Designing a minibinder for an HTH LytTR-type domain

How does a small protein grip a surface that mixes greasy side chains, charges and exposed backbone? Covering nonpolar groups pays, but every polar group taken out of water needs a new partner. The target here is an HTH LytTR-type domain-containing protein from Bacteroidia, and the binder has 66 residues. All structures and binding effects below come from computation, not from laboratory measurement.

Target sequence: MNTQFLTSELHNKRILLKCSRSIEFIEVEKIIRIESLRAYCRVCIINENAILLSCPLKAIEEKLSVYSIFFRSHKSHLINMLYVKNYHSDKGIKLADGSYVPLALKMKSAFLEKMETIFGLTSK

Starting binder, our first lead: SSSEKEELLLAALREAFLAYLRERNIDLSDEEEEELFREAIKELRELLKKFGADNVRVIFPWDFEN

Folding the sequences together gives this model.
Amino acid sequence: MNTQFLTSELHNKRILLKCSRSIEFIEVEKIIRIESLRAYCRVCIINENAILLSCPLKAIEEKLSVYSIFFRSHKSHLINMLYVKNYHSDKGIKLADGSYVPLALKMKSAFLEKMETIFGLTSK
Amino acid sequence: SSSEKEELLLAALREAFLAYLRERNIDLSDEEEEELFREAIKELRELLKKFGADNVRVIFPWDFEN
């Protein structure tokens, strides 16, 4: 991902996680995507090891809800729209880490509208 | 070592589990606690095997609402 983001709102923003013996932070601008596992989520971070977080996806999604660039593409995935590379109807959403993420059929029009809002300057 | 890292993670998981129960005033028998903890350990071990323990950072927050 280039070092220039379209919005400065995420610069130095962190989510705070309270643990029994520590306080942990995740830099919001570095989150690429979050994958739901059973009792855990896997938070994929640009240029860093992923985080296994012992919470439901809904819980971390609620903490991130103040940031408009996150999108729930599927029951199993929350993505950062700033890392979207493209969309293929057969494969789903491609992100900057090379991964493909599912897009639920009911979310397709919302995703395309959001892509247009965020990236419309580059799609013309 | 990998074994030492796993033992520390299991201790942290138990602490987080107990803190969660205390915060919500959930009263479980010793047997119920051990069964739930055993299940949580099993899933954590599966995930560490799948992704590689050295390739992930594990965090156990207790302040999430469920």

Each trial changes the current lead and is judged against it.

1. Q: Binder F64, in the tail, packs against target L17, C55, A59, I60 and K63. Does F64Y disrupt association with the target? A: No, association is predicted to improve, and F64Y is carried forward. Y64 holds no steady contact in this model, but binder F60 and P61 now meet target S54 and C55, and binder D63 forms a salt bridge with target K63. The hydroxyl may favor a different seating of the tail.

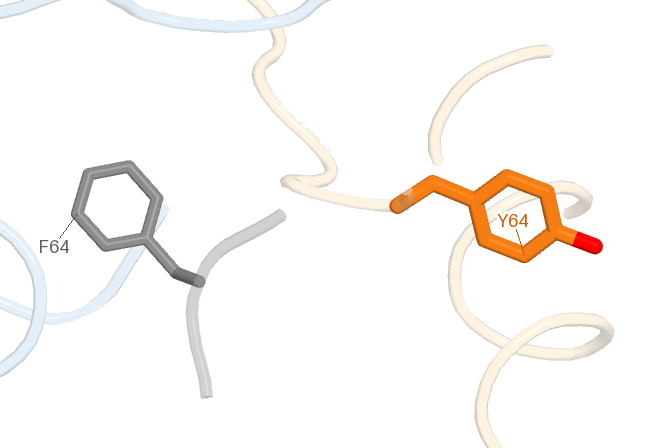
F64Y, with the old binder laid onto the new pose, the old side chain gray and the new one orange; target residues, blue in close-ups, are too distant to appear. The close-ups each come from a single predicted structure, whose polar contacts are dashed; only those that persist from model to model count as bonds in the text.

2. Q: Binder L47 rests on target L37 and Y40, and binder P61 on target L17 and C55. Does binding rise after L47F+P61Q? A: No, predicted binding falls. F47 adds target R38, and Q61 hydrogen-bonds to target S54 through the backbone, but hydrogen bonds to target S20 and Y40 disappear elsewhere. Extra bulk or lost proline rigidity could be responsible.

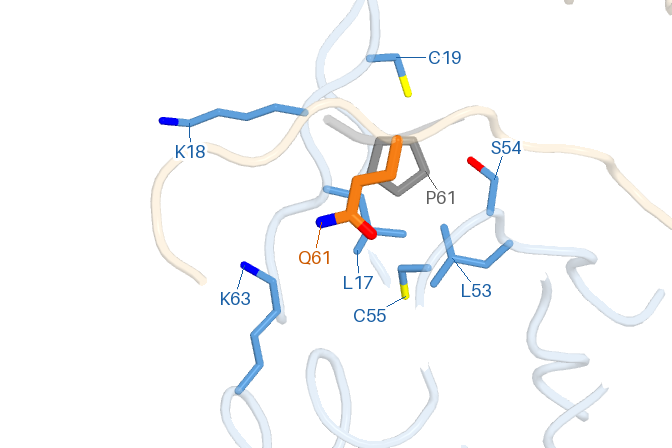
P61Q with target L17, L53, S54 and C55.

3. Q: The backbone of binder A40 hydrogen-bonds to target Y40. Binder E43 lies against target R38, A39 and Y40 and hydrogen-bonds to the A39 backbone. How does A40M+E43I bind compared with the current lead? A: Far more weakly, by prediction, with no reliable placement on the target. Isoleucine cannot make that side-chain hydrogen bond, and methionine may crowd the site, but their effects cannot be separated.

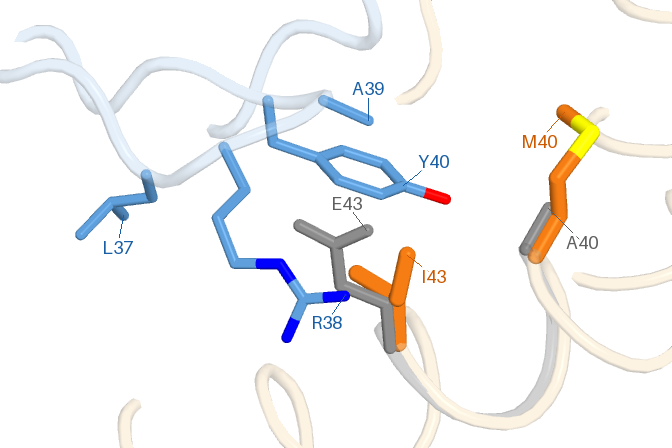
A40M+E43I laid onto the earlier pose, with target L37, R38, A39 and Y40.

4. Q: Take binder E43 alone, with its hold on target R38, A39 and Y40. Would you estimate that E43L strengthens, weakens or preserves binding? A: It weakens it greatly, by this computed estimate, and no trustworthy complex emerges. Leucine offers packing but no polar tip, so it probably leaves the backbone of target A39 without a partner.

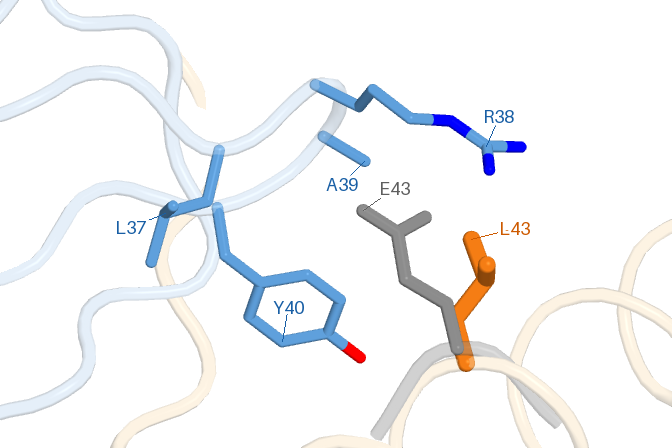
E43L laid onto the earlier pose, with target L37, R38, A39 and Y40.

5. Q: Binder F51, in the second helix, sits against target L37 and R42. In which direction, if any, does F51Y move binding? A: Steeply downward in the prediction, which finds no dependable pose. The added hydroxyl may lack room or a hydrogen-bonding partner here.

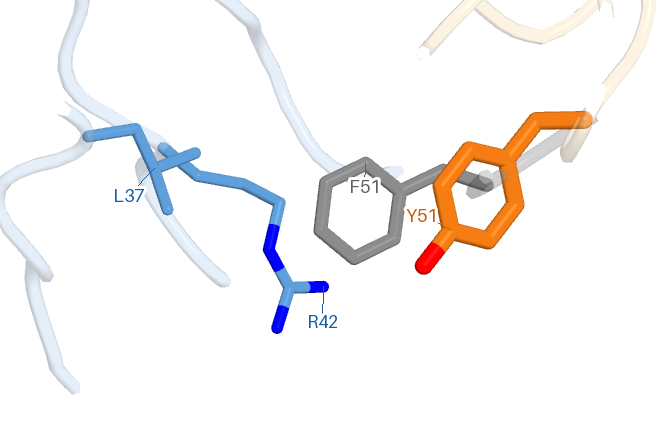
F51Y laid onto the earlier pose, with target L37 and R42.

6. Q: Binder E43 still bonds to the backbone of target A39, while V56, on the binder's strand, touches target L52. Is E43Q+V56L an upgrade or a downgrade? A: A predicted upgrade, and both changes join the lead. Q43 keeps the hydrogen bond, suggesting that polarity matters more than charge there. L56 reaches target A50 as well as L52, and binder L47 gains that same L52 as binder V58 loses it. Fuller nonpolar packing may help, though neither change can claim the credit alone.

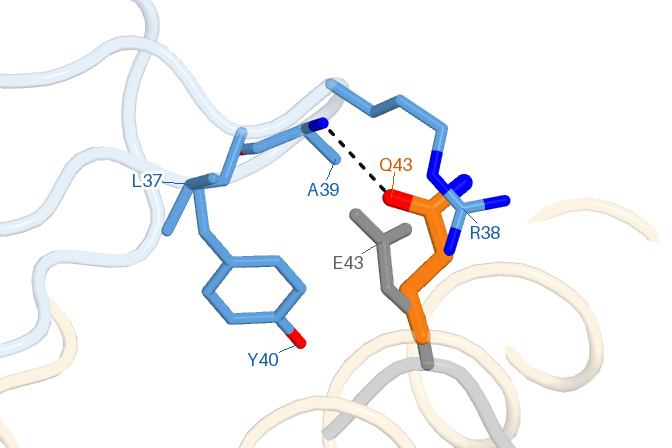
E43Q with target L37, R38, A39 and Y40.

7. Q: In the current lead, binder Y64 now lies on target C55, P56 and A59 and hydrogen-bonds to the backbone of target S54. Does Y64Q disrupt association? A: Yes, association is predicted to suffer. Q64 retains only target C55. A flexible amide probably covers this patch less well than a broad ring.

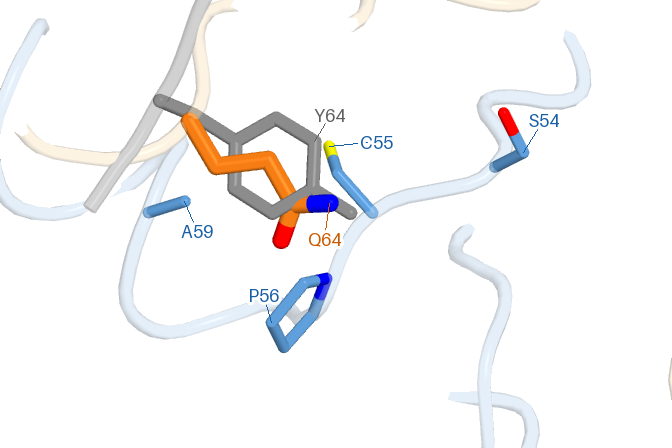
Y64Q with target S54, C55, P56 and A59.

8. Q: Binder A40 meets target Y40 through a backbone hydrogen bond. Does binding rise after A40E? A: No, it falls in the model. E40 keeps that bond and even adds another to the same tyrosine. The contacts do not explain the loss, although taking a carboxylate partly out of water can cost more than a hydrogen bond repays.

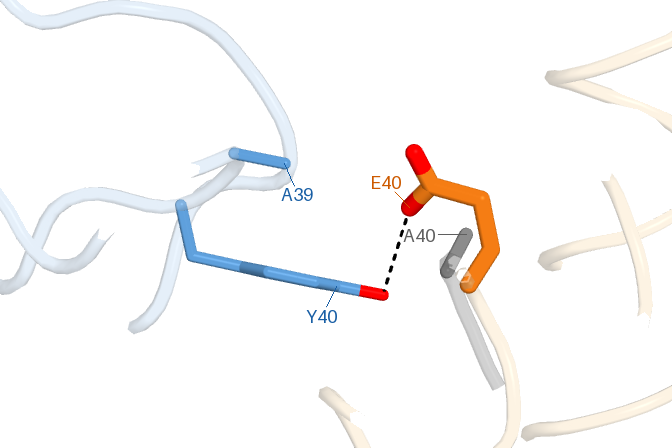
A40E with target A39 and Y40.

9. Q: Binder L56 covers target A50 and L52. How does L56Q bind relative to the current lead? A: It is expected to bind much more weakly, and cannot be placed with confidence. Valine and leucine both fit here, so the likely trouble is a polar amide facing nonpolar neighbors.

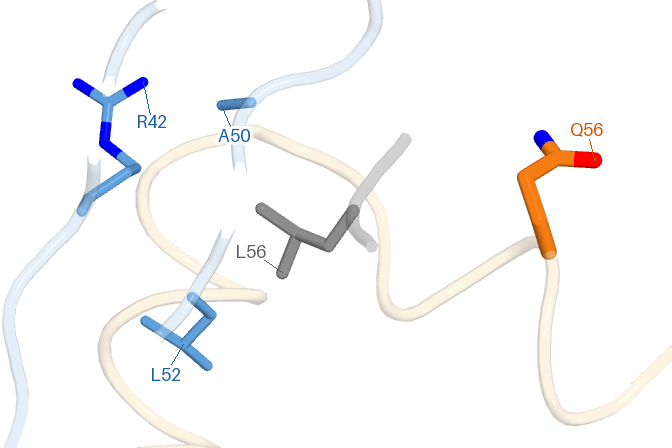
L56Q laid onto the earlier pose, with target R42, A50 and L52.

10. Q: Binder E65 only grazes target A59 and E62. What is your estimate: does E65V strengthen, weaken or preserve binding? A: It roughly preserves predicted binding, so the lead stands. V65 brushes the same residues just as lightly, and this position probably remains mostly in water.

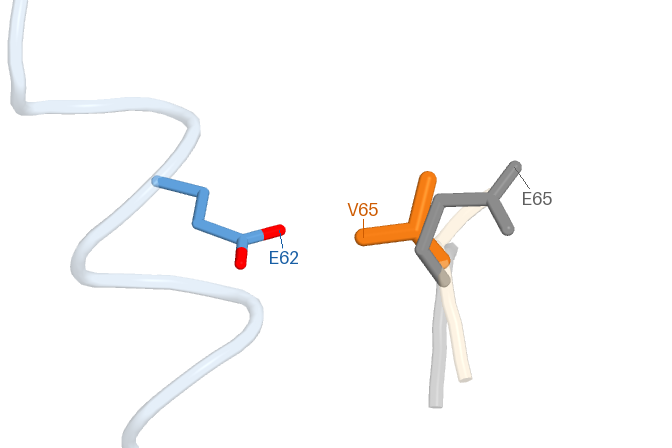
E65V with target E62.

11. Q: Binder L44 leans on target Y40, and binder Y64 on target C55, P56 and A59, with a hydrogen bond to the target's S54 backbone. Which way, if at all, does L44F+Y64F shift binding? A: Sharply downward, as computed. F44 adds target L52, and F64 lies on target L17, C55, A59 and K63 without the hydrogen bond. Binder Q43 switches its bond from target A39 to L37, and binder E46 loses its salt bridge to target R38. The larger residue at 44 may displace the helix, but the first trial also favors tyrosine at 64, so both changes may contribute.

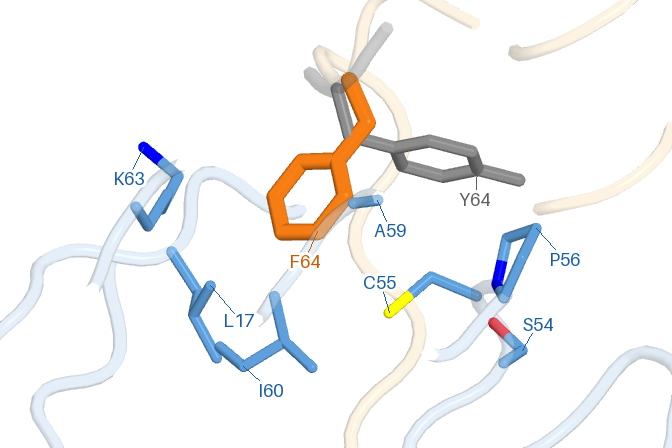
Y64F with target L17, S54, C55, P56, A59 and K63.

12. Q: Binder L47 contacts target L37, Y40 and L52. Binder I59 contacts target E24, I51 and L53 and pairs backbone to backbone with target L52 and S54. Is L47W+I59N an upgrade or a downgrade? A: A large predicted downgrade, leaving no credible pose. Tryptophan may be too bulky, and asparagine gives up nonpolar packing and tends to suit strands poorly. Either could be enough.

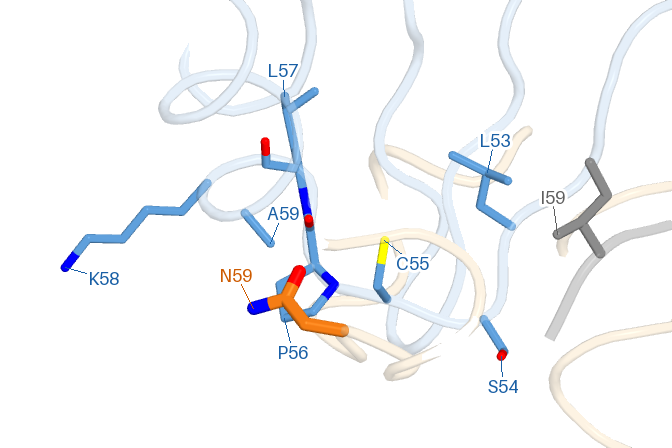
I59N laid onto the earlier pose, with target L53, S54, C55 and P56.

13. Q: Binder A12, in the first helix, has no lasting contact with the target. Does A12E disrupt association? A: No, the model predicts better association, and A12E enters the lead. E12 only skims target S20 and R21. Attraction to the positive arginine is plausible, since charges act at a distance, but no steady salt bridge appears.

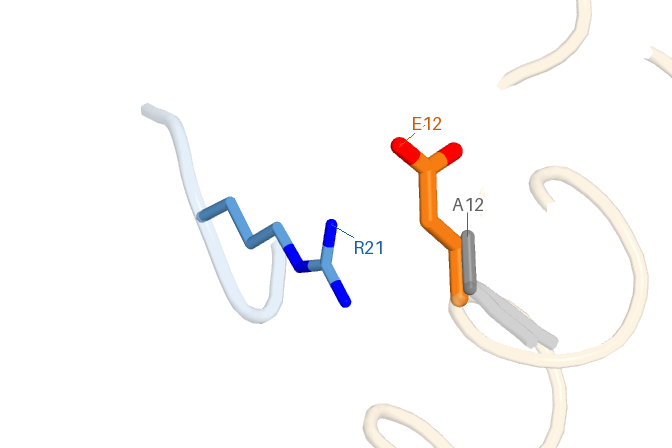
A12E with target R21.

14. Q: Binder V58, on the strand, makes only glancing contact with target L52. Does binding rise after V58T? A: No, predicted binding drops steeply, and the pose becomes uncertain. So faint a contact hardly explains this. Threonine has nearly valine's shape, so its hydroxyl may upset nonpolar packing, perhaps within the binder itself.

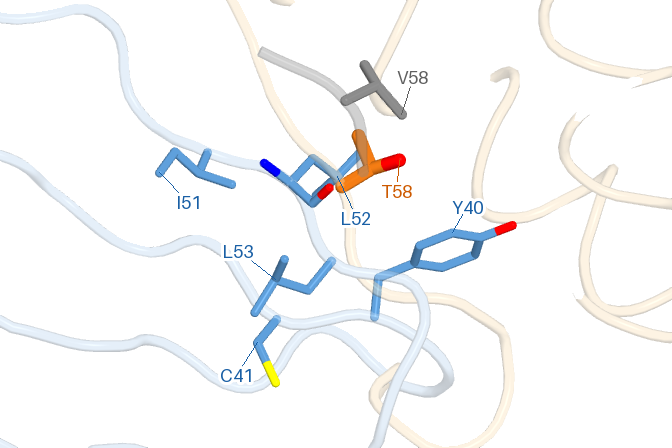
V58T laid onto the earlier pose, with target Y40, I51, L52 and L53.

15. Q: Binder S3, near the beginning of the first helix, makes no steady target contact. How does S3A bind compared with the current lead? A: About equally well, by prediction, and it is not kept. A3 also stays clear of the target, which probably explains the indifference.

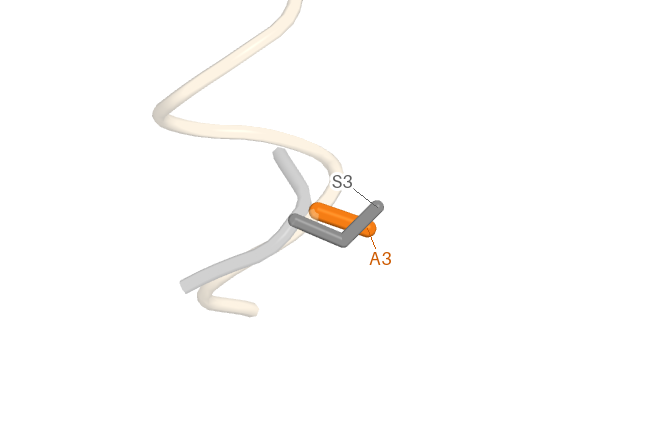
S3A, with no target residue near enough to draw.

16. Q: Return to binder L47, set against target L37, Y40 and L52. Do you expect L47I to strengthen, weaken or preserve binding? A: It approximately preserves it, by this computed estimate, and the lead is unchanged. I47 keeps the same partners. Binder L56 gains target R42 and binder V58 gains target L52, while binder F51 loses target L37. An aliphatic side chain of equal size seems to need only minor repacking.

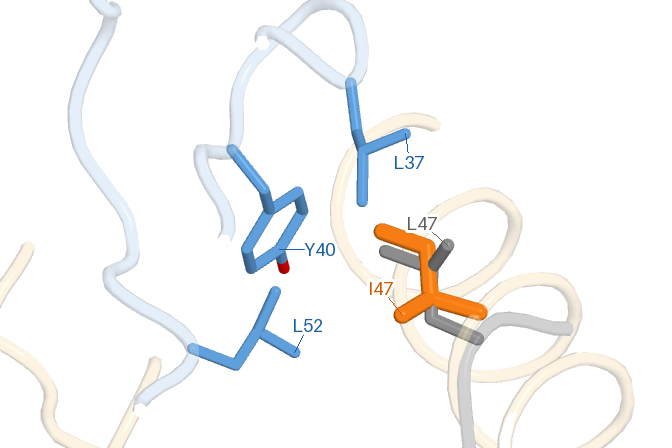
L47I with target L37, Y40 and L52.

17. Q: Binder L47 has those same partners, and binder E65 just brushes target A59. In which direction, if any, does L47I+E65P move binding? A: No clear direction is predicted, and neither change is kept. I47 repacks as before, and P65 settles against target A59 and E62. Since L47I alone is neutral, the proline's new contacts appear to add little.

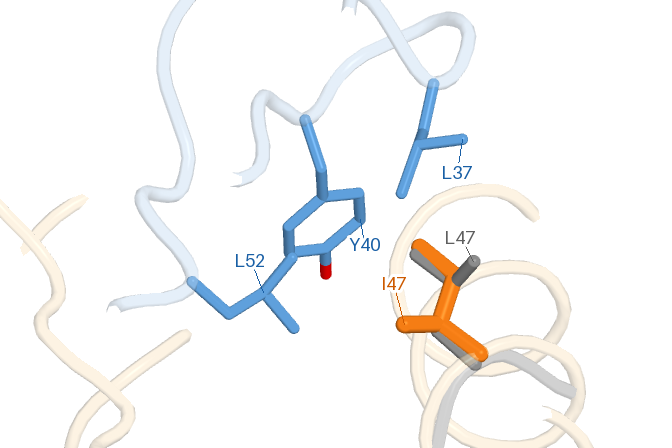
L47I with target L37, Y40 and L52.

18. Q: Binder L44 rests against target Y40. Is L44M an upgrade or a downgrade? A: Neither; the prediction is a sideways move, and leucine stays. M44 still meets target Y40, and binder L56 picks up target R42. A flexible nonpolar chain of similar size can apparently do the same job.

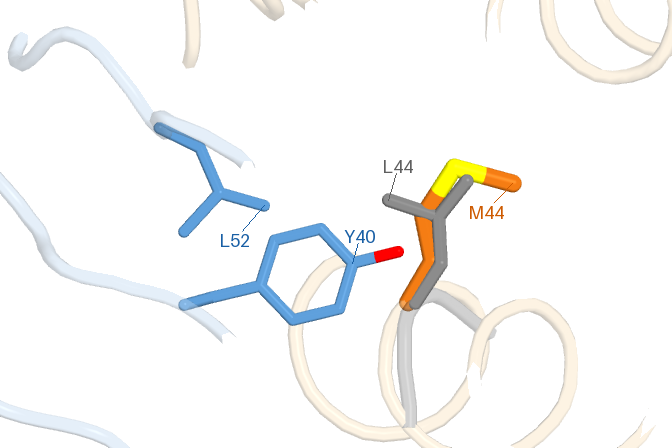
L44M with target Y40 and L52.

The best design is the lead from trial 13, carrying A12E+E43Q+V56L+F64Y. It has a confidently modelled interface and is predicted to bind far better than the starting binder.

Final sequence: SSSEKEELLLAELREAFLAYLRERNIDLSDEEEEELFREAIKQLRELLKKFGADNLRVIFPWDYEN

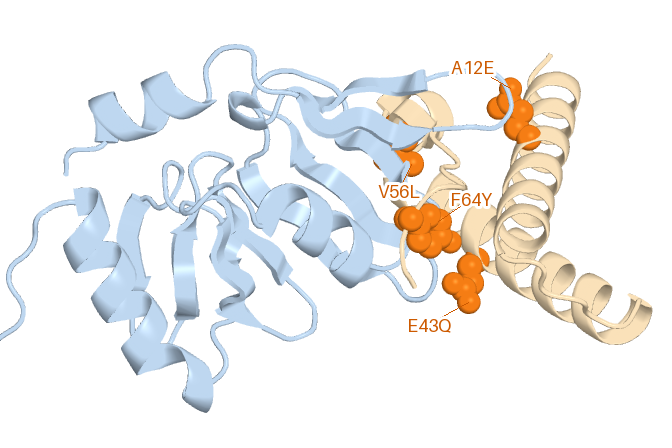
The final complex, with the target pale blue, the binder pale orange and the side chains that differ from the start as orange spheres.

What does this target want from a binder? The predictions favor a strand in which binder R57 and I59 pair with the backbone of target A50, L52 and S54, with binder W62 continuing along target K18 and C19. They favor nonpolar cover for target L37, Y40, A50 and L52: leucine or methionine at binder position 44, leucine or isoleucine at 47, phenylalanine at 51 and leucine at 56, with valine kept at 58.

Binder position 43 needs a polar tip, such as glutamine's, for the backbone of target A39. Position 64 does best with tyrosine, and position 40 with alanine, among the residues tried. Binder E15, E46, R57 and D63 form salt bridges with target R21, R38, E24 and K18, respectively, and glutamate at binder position 12 is favored near target R21. Binder positions 3 and 65 tolerate the changes tried.

The predictions argue against added polar groups at binder positions 51, 56 and 58, and against a purely nonpolar residue at 43. Aromatic residues at 44 or 47, asparagine at 59 and glutamine at 61 are also suspect, though each is tested only alongside another change.